A tryptophan sits on one of the target's helices, with an arginine and a glutamate nearby. Around it lies our site, a surface of helices, strands and loops on a bacterial GIY-YIG domain-containing protein.

Here is the target: MPYTYILECADGSYYTGSTWNMARRLWEHQEGLGANYTAKRLPVRLVYCEECDRIDTAFQREKQIQGWSRKKKLALIASDMNQLHVLAECQNASHHENLHAD

And here is our 94-residue starting minibinder: DLSFSEILRLANTFADEVEEAFDKGDAEEAARIFDYYTNKLVELMKEGKEMRENALVLAGALIGYIKKGLKKYKDNPKVRKKLEELLKRIREAQ

The two are predicted to dock like this:
Amino acid sequence: MPYTYILECADGSYYTGSTWNMARRLWEHQEGLGANYTAKRLPVRLVYCEECDRIDTAFQREKQIQGWSRKKKLALIASDMNQLHVLAECQNASHHENLHAD
Amino acid sequence: DLSFSEILRLANTFADEVEEAFDKGDAEEAARIFDYYTNKLVELMKEGKEMRENALVLAGALIGYIKKGLKKYKDNPKVRKKLEELLKRIREAQ
Repeated sequence: MPYTYILECADGSYYTGSTWNMARRLWEHQEGLGANYTAKRLPVRLVYCEECDRIDTAFQREKQIQGWSRKKKLALIASDMNQLHVLAECQNASHHENLHAD
Repeated sequence: DLSFSEILRLANTFADEVEEAFDKGDAEEAARIFDYYTNKLVELMKEGKEMRENALVLAGALIGYIKKGLKKYKDNPKVRKKLEELLKRIREAQ
């Protein structure tokens, strides 16, 4: 399941990435096996994630968010104060009731 | 079973609790918090393939904060030994 995500690093900075496996990728970052940027700023916290249908879409979204100012990234994070809400919206693309079978 | 979101919330609660103990300089409380959540991780890792994958969120948080604790308490042999033991348990459970 592809994701675009934002981590808050120990110094308060933000890191944007994309991945096939959010749980595994977050674990890799915490082990210092993720990116050089986050490895120097551990521990990290997942503050935003967004499910995408395809990995190339997730990567394009990553690049888009990376181009944003800190203020705009904060606005995105603040609009999603509840990880359950974001995950519920991502699940709506495949909706448990089946997106196209209804 | 715990969903990804539920385990993420659990990991964030852990992080908040241990950060508070660090801020207070309460090394014994920090060690108790690490021990409690390590025990929870070990239980989650036994619950099947999907749960083990999601439990990596908690495992990663534990590892990250244990490493922070090892730096903070490098001159406290008792705490350092406990944290090293917990790190080994976490990695063996994965």

Every structure and binding outcome you will meet comes from a model, and none is measured.

At the start, the binder's first helix lies against target M22, A23, R45 and L46. Its third helix reaches target W27, E31 and P43. Each step makes swaps in the binder and is compared with the current lead.

We begin with F4->L + K68->Y. F4 rests against target M22, A23 and L46, and K68 against target P43. The predicted effect on binding is favorable, so both swaps carry forward. L4 now meets target Y3, while Y68 keeps P43. The binder shifts, and its R9 and N12 gain hydrogen bonds with target Q83, R45 and L46. The smaller leucine may let the first helix settle differently, but we cannot divide the credit.

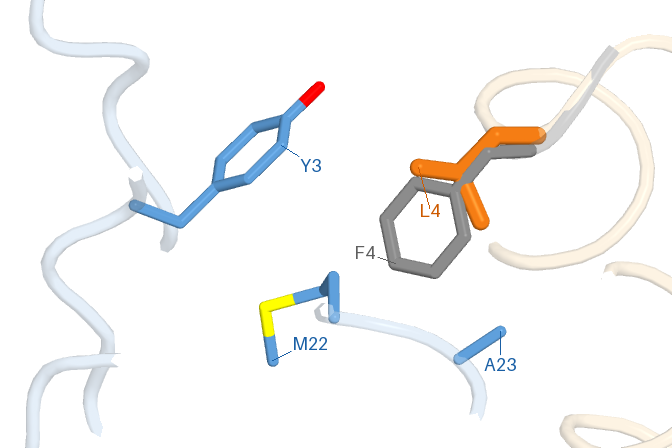
F4->L near target Y3, M22 and A23, with the old binder overlaid on the new pose, the old side chain gray, the new one orange and the target blue. The close-ups each come from a single predicted structure, whose polar contacts are dashed; the text goes by what most predictions agree on, which may be fewer bonds.

Next is R9->V + E17->S + E53->Q + N54->L. R9 hydrogen-bonds to the backbone of target Q83, and E53 to target N21, while E17 and N54 only graze the target. With these in place, predicted binding is far weaker than for the current lead. The binder moves, V9 finds target A88, and both hydrogen bonds disappear. Valine cannot replace arginine's long polar reach, which may be part of the cost.

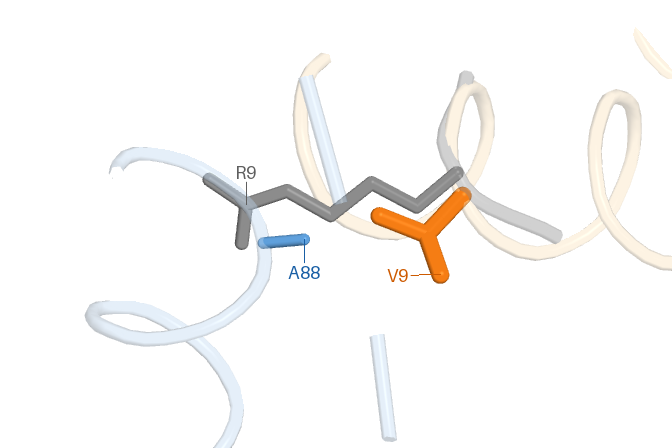
R9->V beside target A88, with the old binder overlaid on the new pose.

Now take N12->F + V57->L. N12 makes backbone hydrogen bonds with target R45 and L46, and V57 nestles against target A23 and L26. The likely effect is that modelled binding gets much weaker. No reliable placement emerges. Both side chains grow, so crowding at either position is plausible.

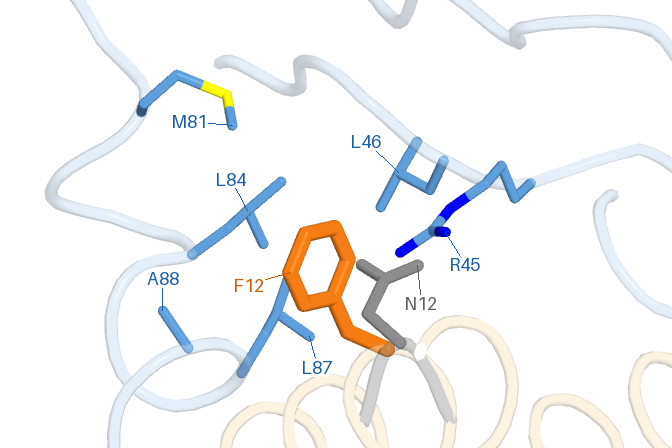
N12->F overlaid on the earlier pose, near target R45, L46, L84 and L87.

Then comes R9->T + A15->V + I63->M + R91->K. R9 holds the backbone of target Q83 and A15 touches target R45. I63 lies against target E31, with which R91 forms a salt bridge. The computed effect is strongly unfavorable. V15 and M63 keep their partners, but T9 and K91 have none in the shifted pose. Losing the arginines' polar links may be responsible.

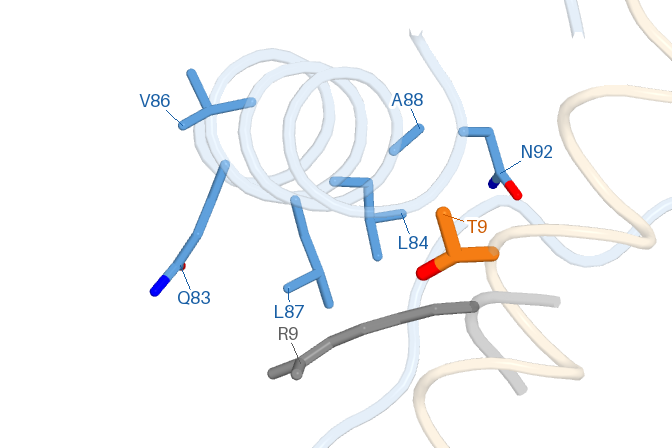
R9->T near target Q83, L84 and V86.

Consider S5->L + A15->T + D23->A + N54->H. S5 and D23 have no lasting contact, A15 touches target R45, and N54 brushes target A23. With this set in place, predicted binding is stronger, and all four swaps join the current lead. T15 stays against R45, L5 skims target C49, Q83 and L84, and H54 remains peripheral. The binder shifts, bringing its A23 against target N98, and its E19 gains hydrogen bonds to target H95 and N98. Perhaps trimming the aspartate lets this end of the target approach, though no swap is tested alone.

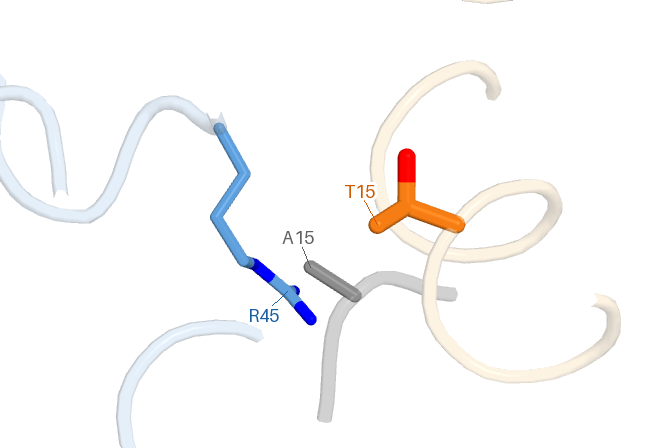
A15->T beside target R45.

We turn to E53->Y + Y65->F. E53 hydrogen-bonds to target N21, while Y65 lies against target P43 and H95 and hydrogen-bonds to the latter. The model expects binding to get far weaker. Y53 has no steady partner, F65 only grazes target Q30, and binder E19 loses H95 and N98. Phenylalanine lacks tyrosine's hydroxyl, which might help organize that polar cluster.

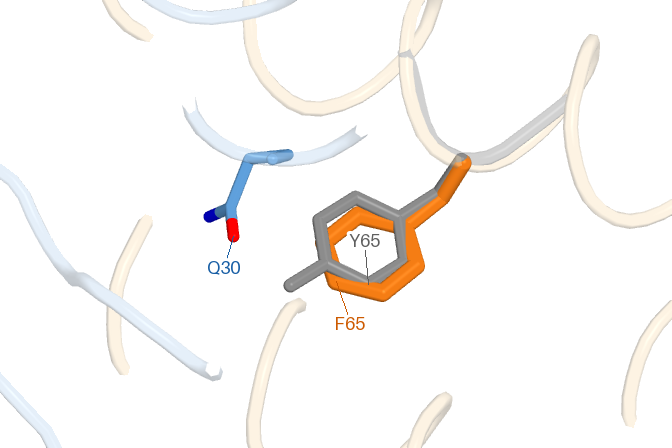
Y65->F near target Q30, with the old binder overlaid on the new pose.

Next we have L5->S + T15->A + A59->V + Y68->K. L5 and A59 make glancing contacts, and T15 touches target R45. Y68 rests against target P43 and L99 and hydrogen-bonds to the L99 backbone. The predicted effect is heavily unfavorable. S5 reaches target L87 and V59 meets target W27, but K68 keeps only P43, and binder E19 loses target R45 and H95. The local gains apparently cannot offset those losses.

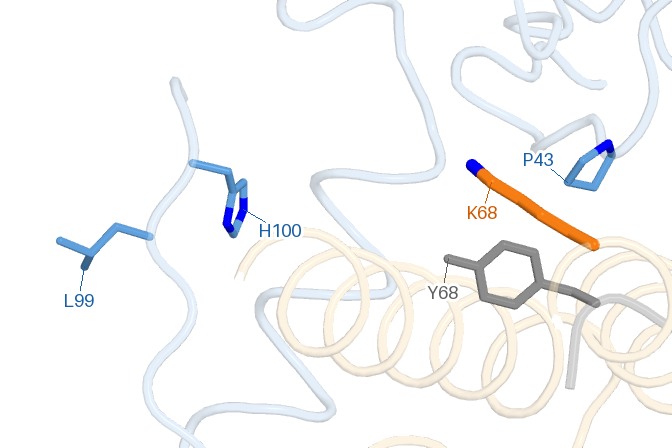
Y68->K near target P43, L99 and H100.

Now for N12->Y + T15->E. N12 hydrogen-bonds to the backbone of target L46 and touches target L87, and T15 leans on target R45. With this pair in place, computed binding is weaker. Yet Y12 keeps those partners and adds target R45 and C90, while E15 forms a salt bridge with R45. Binder L4 does lose target Y3, but the contacts do not really explain the result.

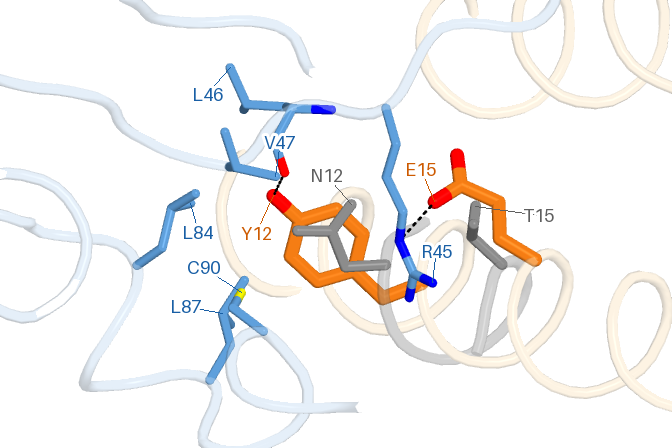
N12->Y + T15->E near target R45, L46, L87 and C90.

Take V57->A + R91->Y. V57 sits against target A23 and L26, and R91 by now has no steady partner. The modelled effect is that binding gets neither stronger nor weaker, so the current lead stays. A57 keeps only target A23, while Y91 touches and hydrogen-bonds to target E31. A small loss and a small gain may cancel.

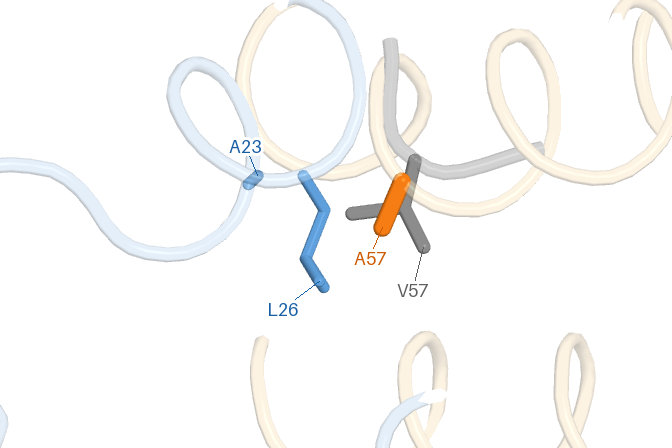
V57->A beside target A23 and L26.

Then there is L8->Y + E19->A + A23->D + Y68->F. L8 contacts target L46, and binder A23 contacts target N98. E19 links target R45, H95 and N98, and Y68 bonds to the backbone of target L99. The computed effect is sharply unfavorable. Y8 spreads to target M22 and L84 as the binder moves, but A19 and D23 lose contact, and F68 keeps only target P43. Dismantling the polar network probably contributes.

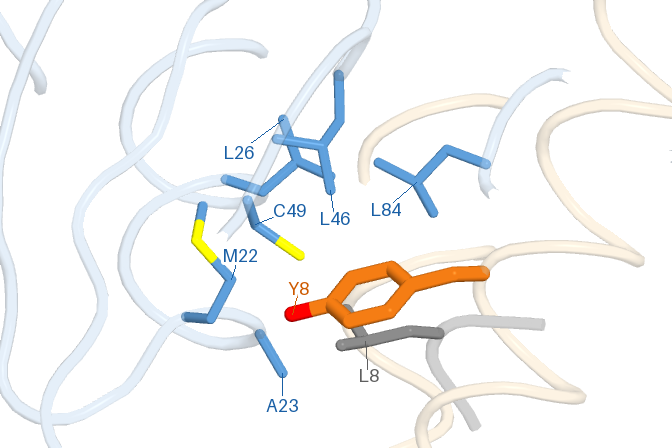
L8->Y among target M22, L46 and L84.

We move to N12->Y + A23->P + L56->E + K67->Y. N12 meets target L46 and L87, and binder A23 meets target N98. L56 covers target A23, R24 and W27, and K67 pairs with target E31. With these in place, predicted binding is far weaker, and the model cannot settle on an arrangement. Proline can disrupt a helix, glutamate puts charge against the tryptophan, and tyrosine cannot make the salt bridge. Any of these could matter.

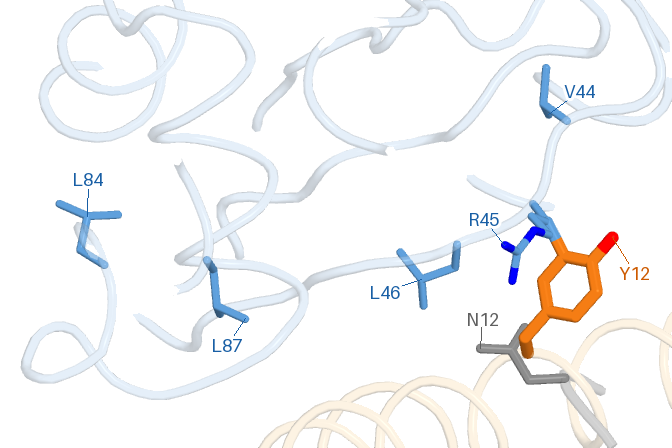
N12->Y near target R45, L46 and L87.

Here is L4->I + H54->K. L4 touches target Y3, and H54 just brushes target A23. The model expects binding to stay about the same, and we keep the current lead. I4 has only light contact with Y3, K54 stays at the margin, and binder R9 gains a hydrogen bond to the backbone of target L84. These edge positions seem to allow some freedom.

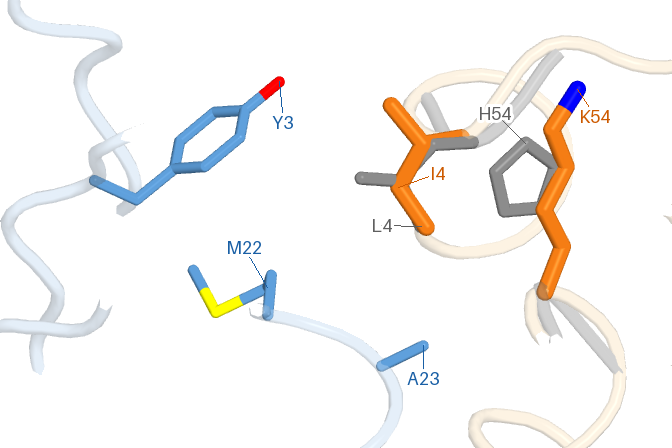
L4->I + H54->K near target Y3, M22 and A23.

Next comes T15->W + H54->D. T15 lies against target R45, and H54 skims target A23. The predicted effect is very unfavorable, with no dependable pose. Tryptophan may be too bulky beside R45, although the new negative charge at binder position 54 could also contribute.

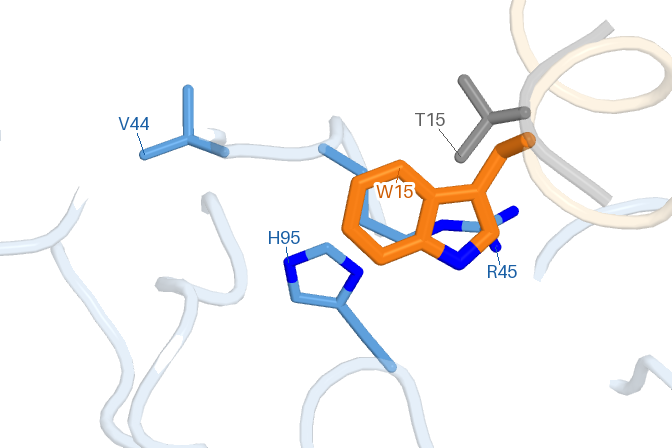
T15->W overlaid on the earlier pose, near target V44, R45 and H95.

Now consider A23->L + L56->V + G60->H + K72->Q. Binder A23 touches target N98, and L56 covers target A23, R24 and W27. G60 grazes target W27 and Q30, and K72 grazes target L99. With these in place, modelled binding is much weaker, and the complex has no trustworthy structure. Histidine may not fit where glycine lets the helices approach, and valine has less reach than leucine.

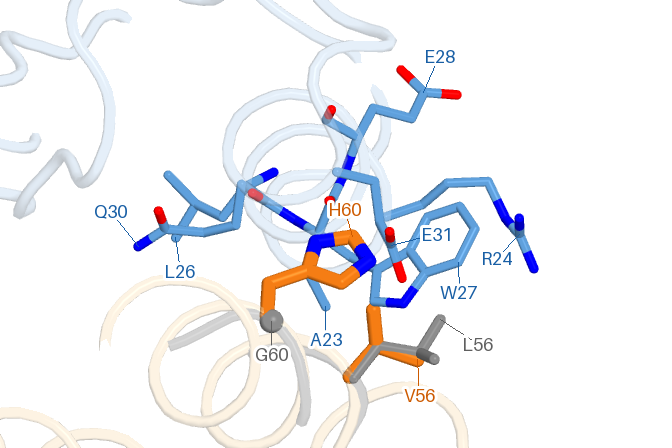
G60->H + L56->V overlaid on the earlier pose, near target R24, W27 and Q30.

We try H54->V + V57->L. H54 lightly touches target A23, while V57 fits against target A23 and L26. The likely effect is that computed binding gets far weaker, with no clear placement. L57 has now accompanied this result twice, whereas A57 was tolerated. That suggests limited room, though leucine never appears there alone.

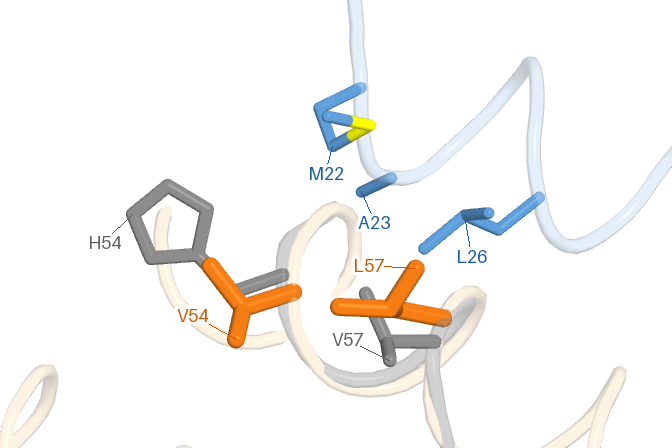
V57->L + H54->V overlaid on the earlier pose, near target M22, A23 and L26.

Then we have L5->A + N12->L + E19->M + K72->R. L5 and K72 are peripheral, N12 bonds to the backbone of target L46, and E19 engages target R45, H95 and N98. The predicted effect is severely unfavorable, and the binder finds no convincing position. Leucine and methionine cannot reproduce those polar bonds, which is a plausible cause.

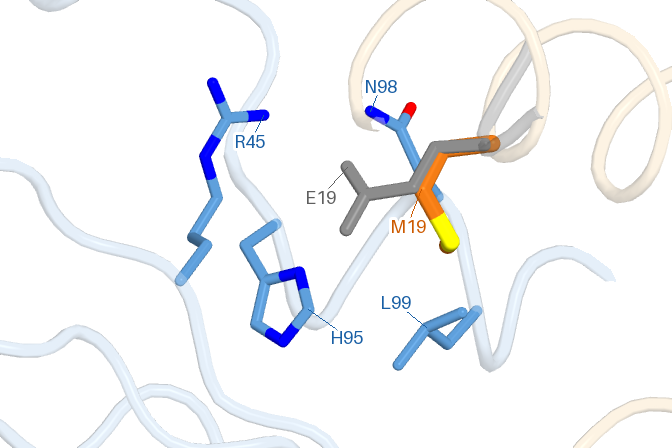
E19->M overlaid on the earlier pose, near target R45, H95 and N98.

Take L8->Y + A59->N. L8 rests against target L46, and A59 grazes target W27. With this pair in place, predicted binding is far weaker. Y8 adds target L26 and N59 presses against W27, but the binder shifts, its L4 loses target Y3 and its E19 loses target H95. The extra bulk may push it out of register.

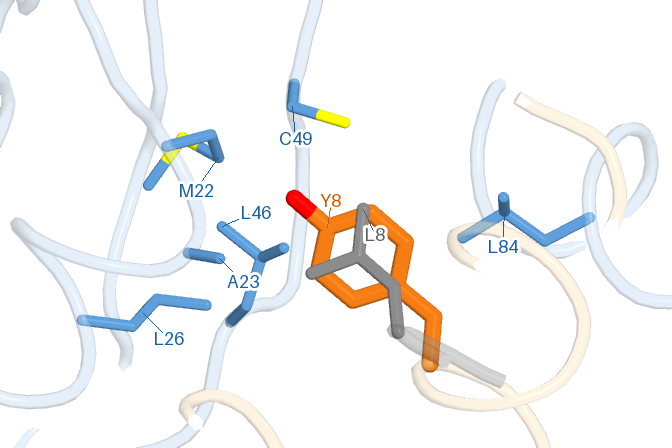
L8->Y near target M22, L26 and L46.

The best design overall is therefore the one from step five. It carries F4->L + S5->L + A15->T + D23->A + N54->H + K68->Y, has a confidently modelled interface, and is predicted to bind better than the start.

Its sequence is: DLSLLEILRLANTFTDEVEEAFAKGDAEEAARIFDYYTNKLVELMKEGKEMREHALVLAGALIGYIKYGLKKYKDNPKVRKKLEELLKRIREAQ

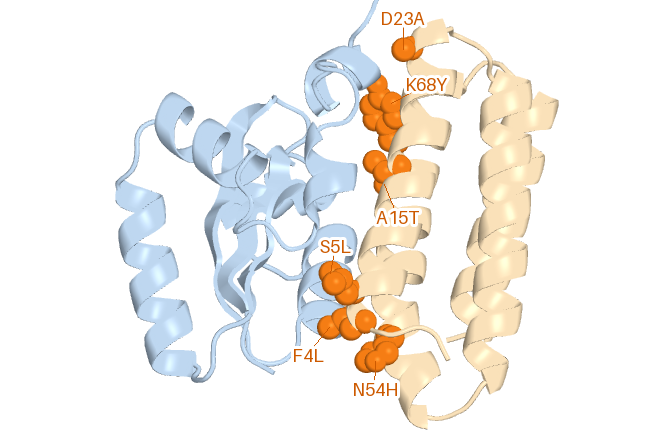
The final complex, with the target pale blue, the binder pale orange and the changed side chains as orange spheres.

So what does this target want? With the caution that swaps always come in groups, the predictions favor a first helix with aliphatic side chains at binder positions 4 and 8, facing target Y3 and L46, and R9 and N12 bonding to the target backbone. They favor a compact T15 and acidic D16 and E19 around target R45, with E19 also reaching target H95 and N98 and a small residue at binder position 23.

On the third helix, they favor L56 against target W27, small side chains at binder positions 57, 59 and 60, E53 toward target N21, and K67 opposite target E31. Binder tyrosines 65 and 68 suit target P43 while hydrogen-bonding to target H95 and L99. The predictions argue against stripping out these polar groups, and against large rings at binder positions 8, 12, 15 and 60, even where a ring adds contacts of its own.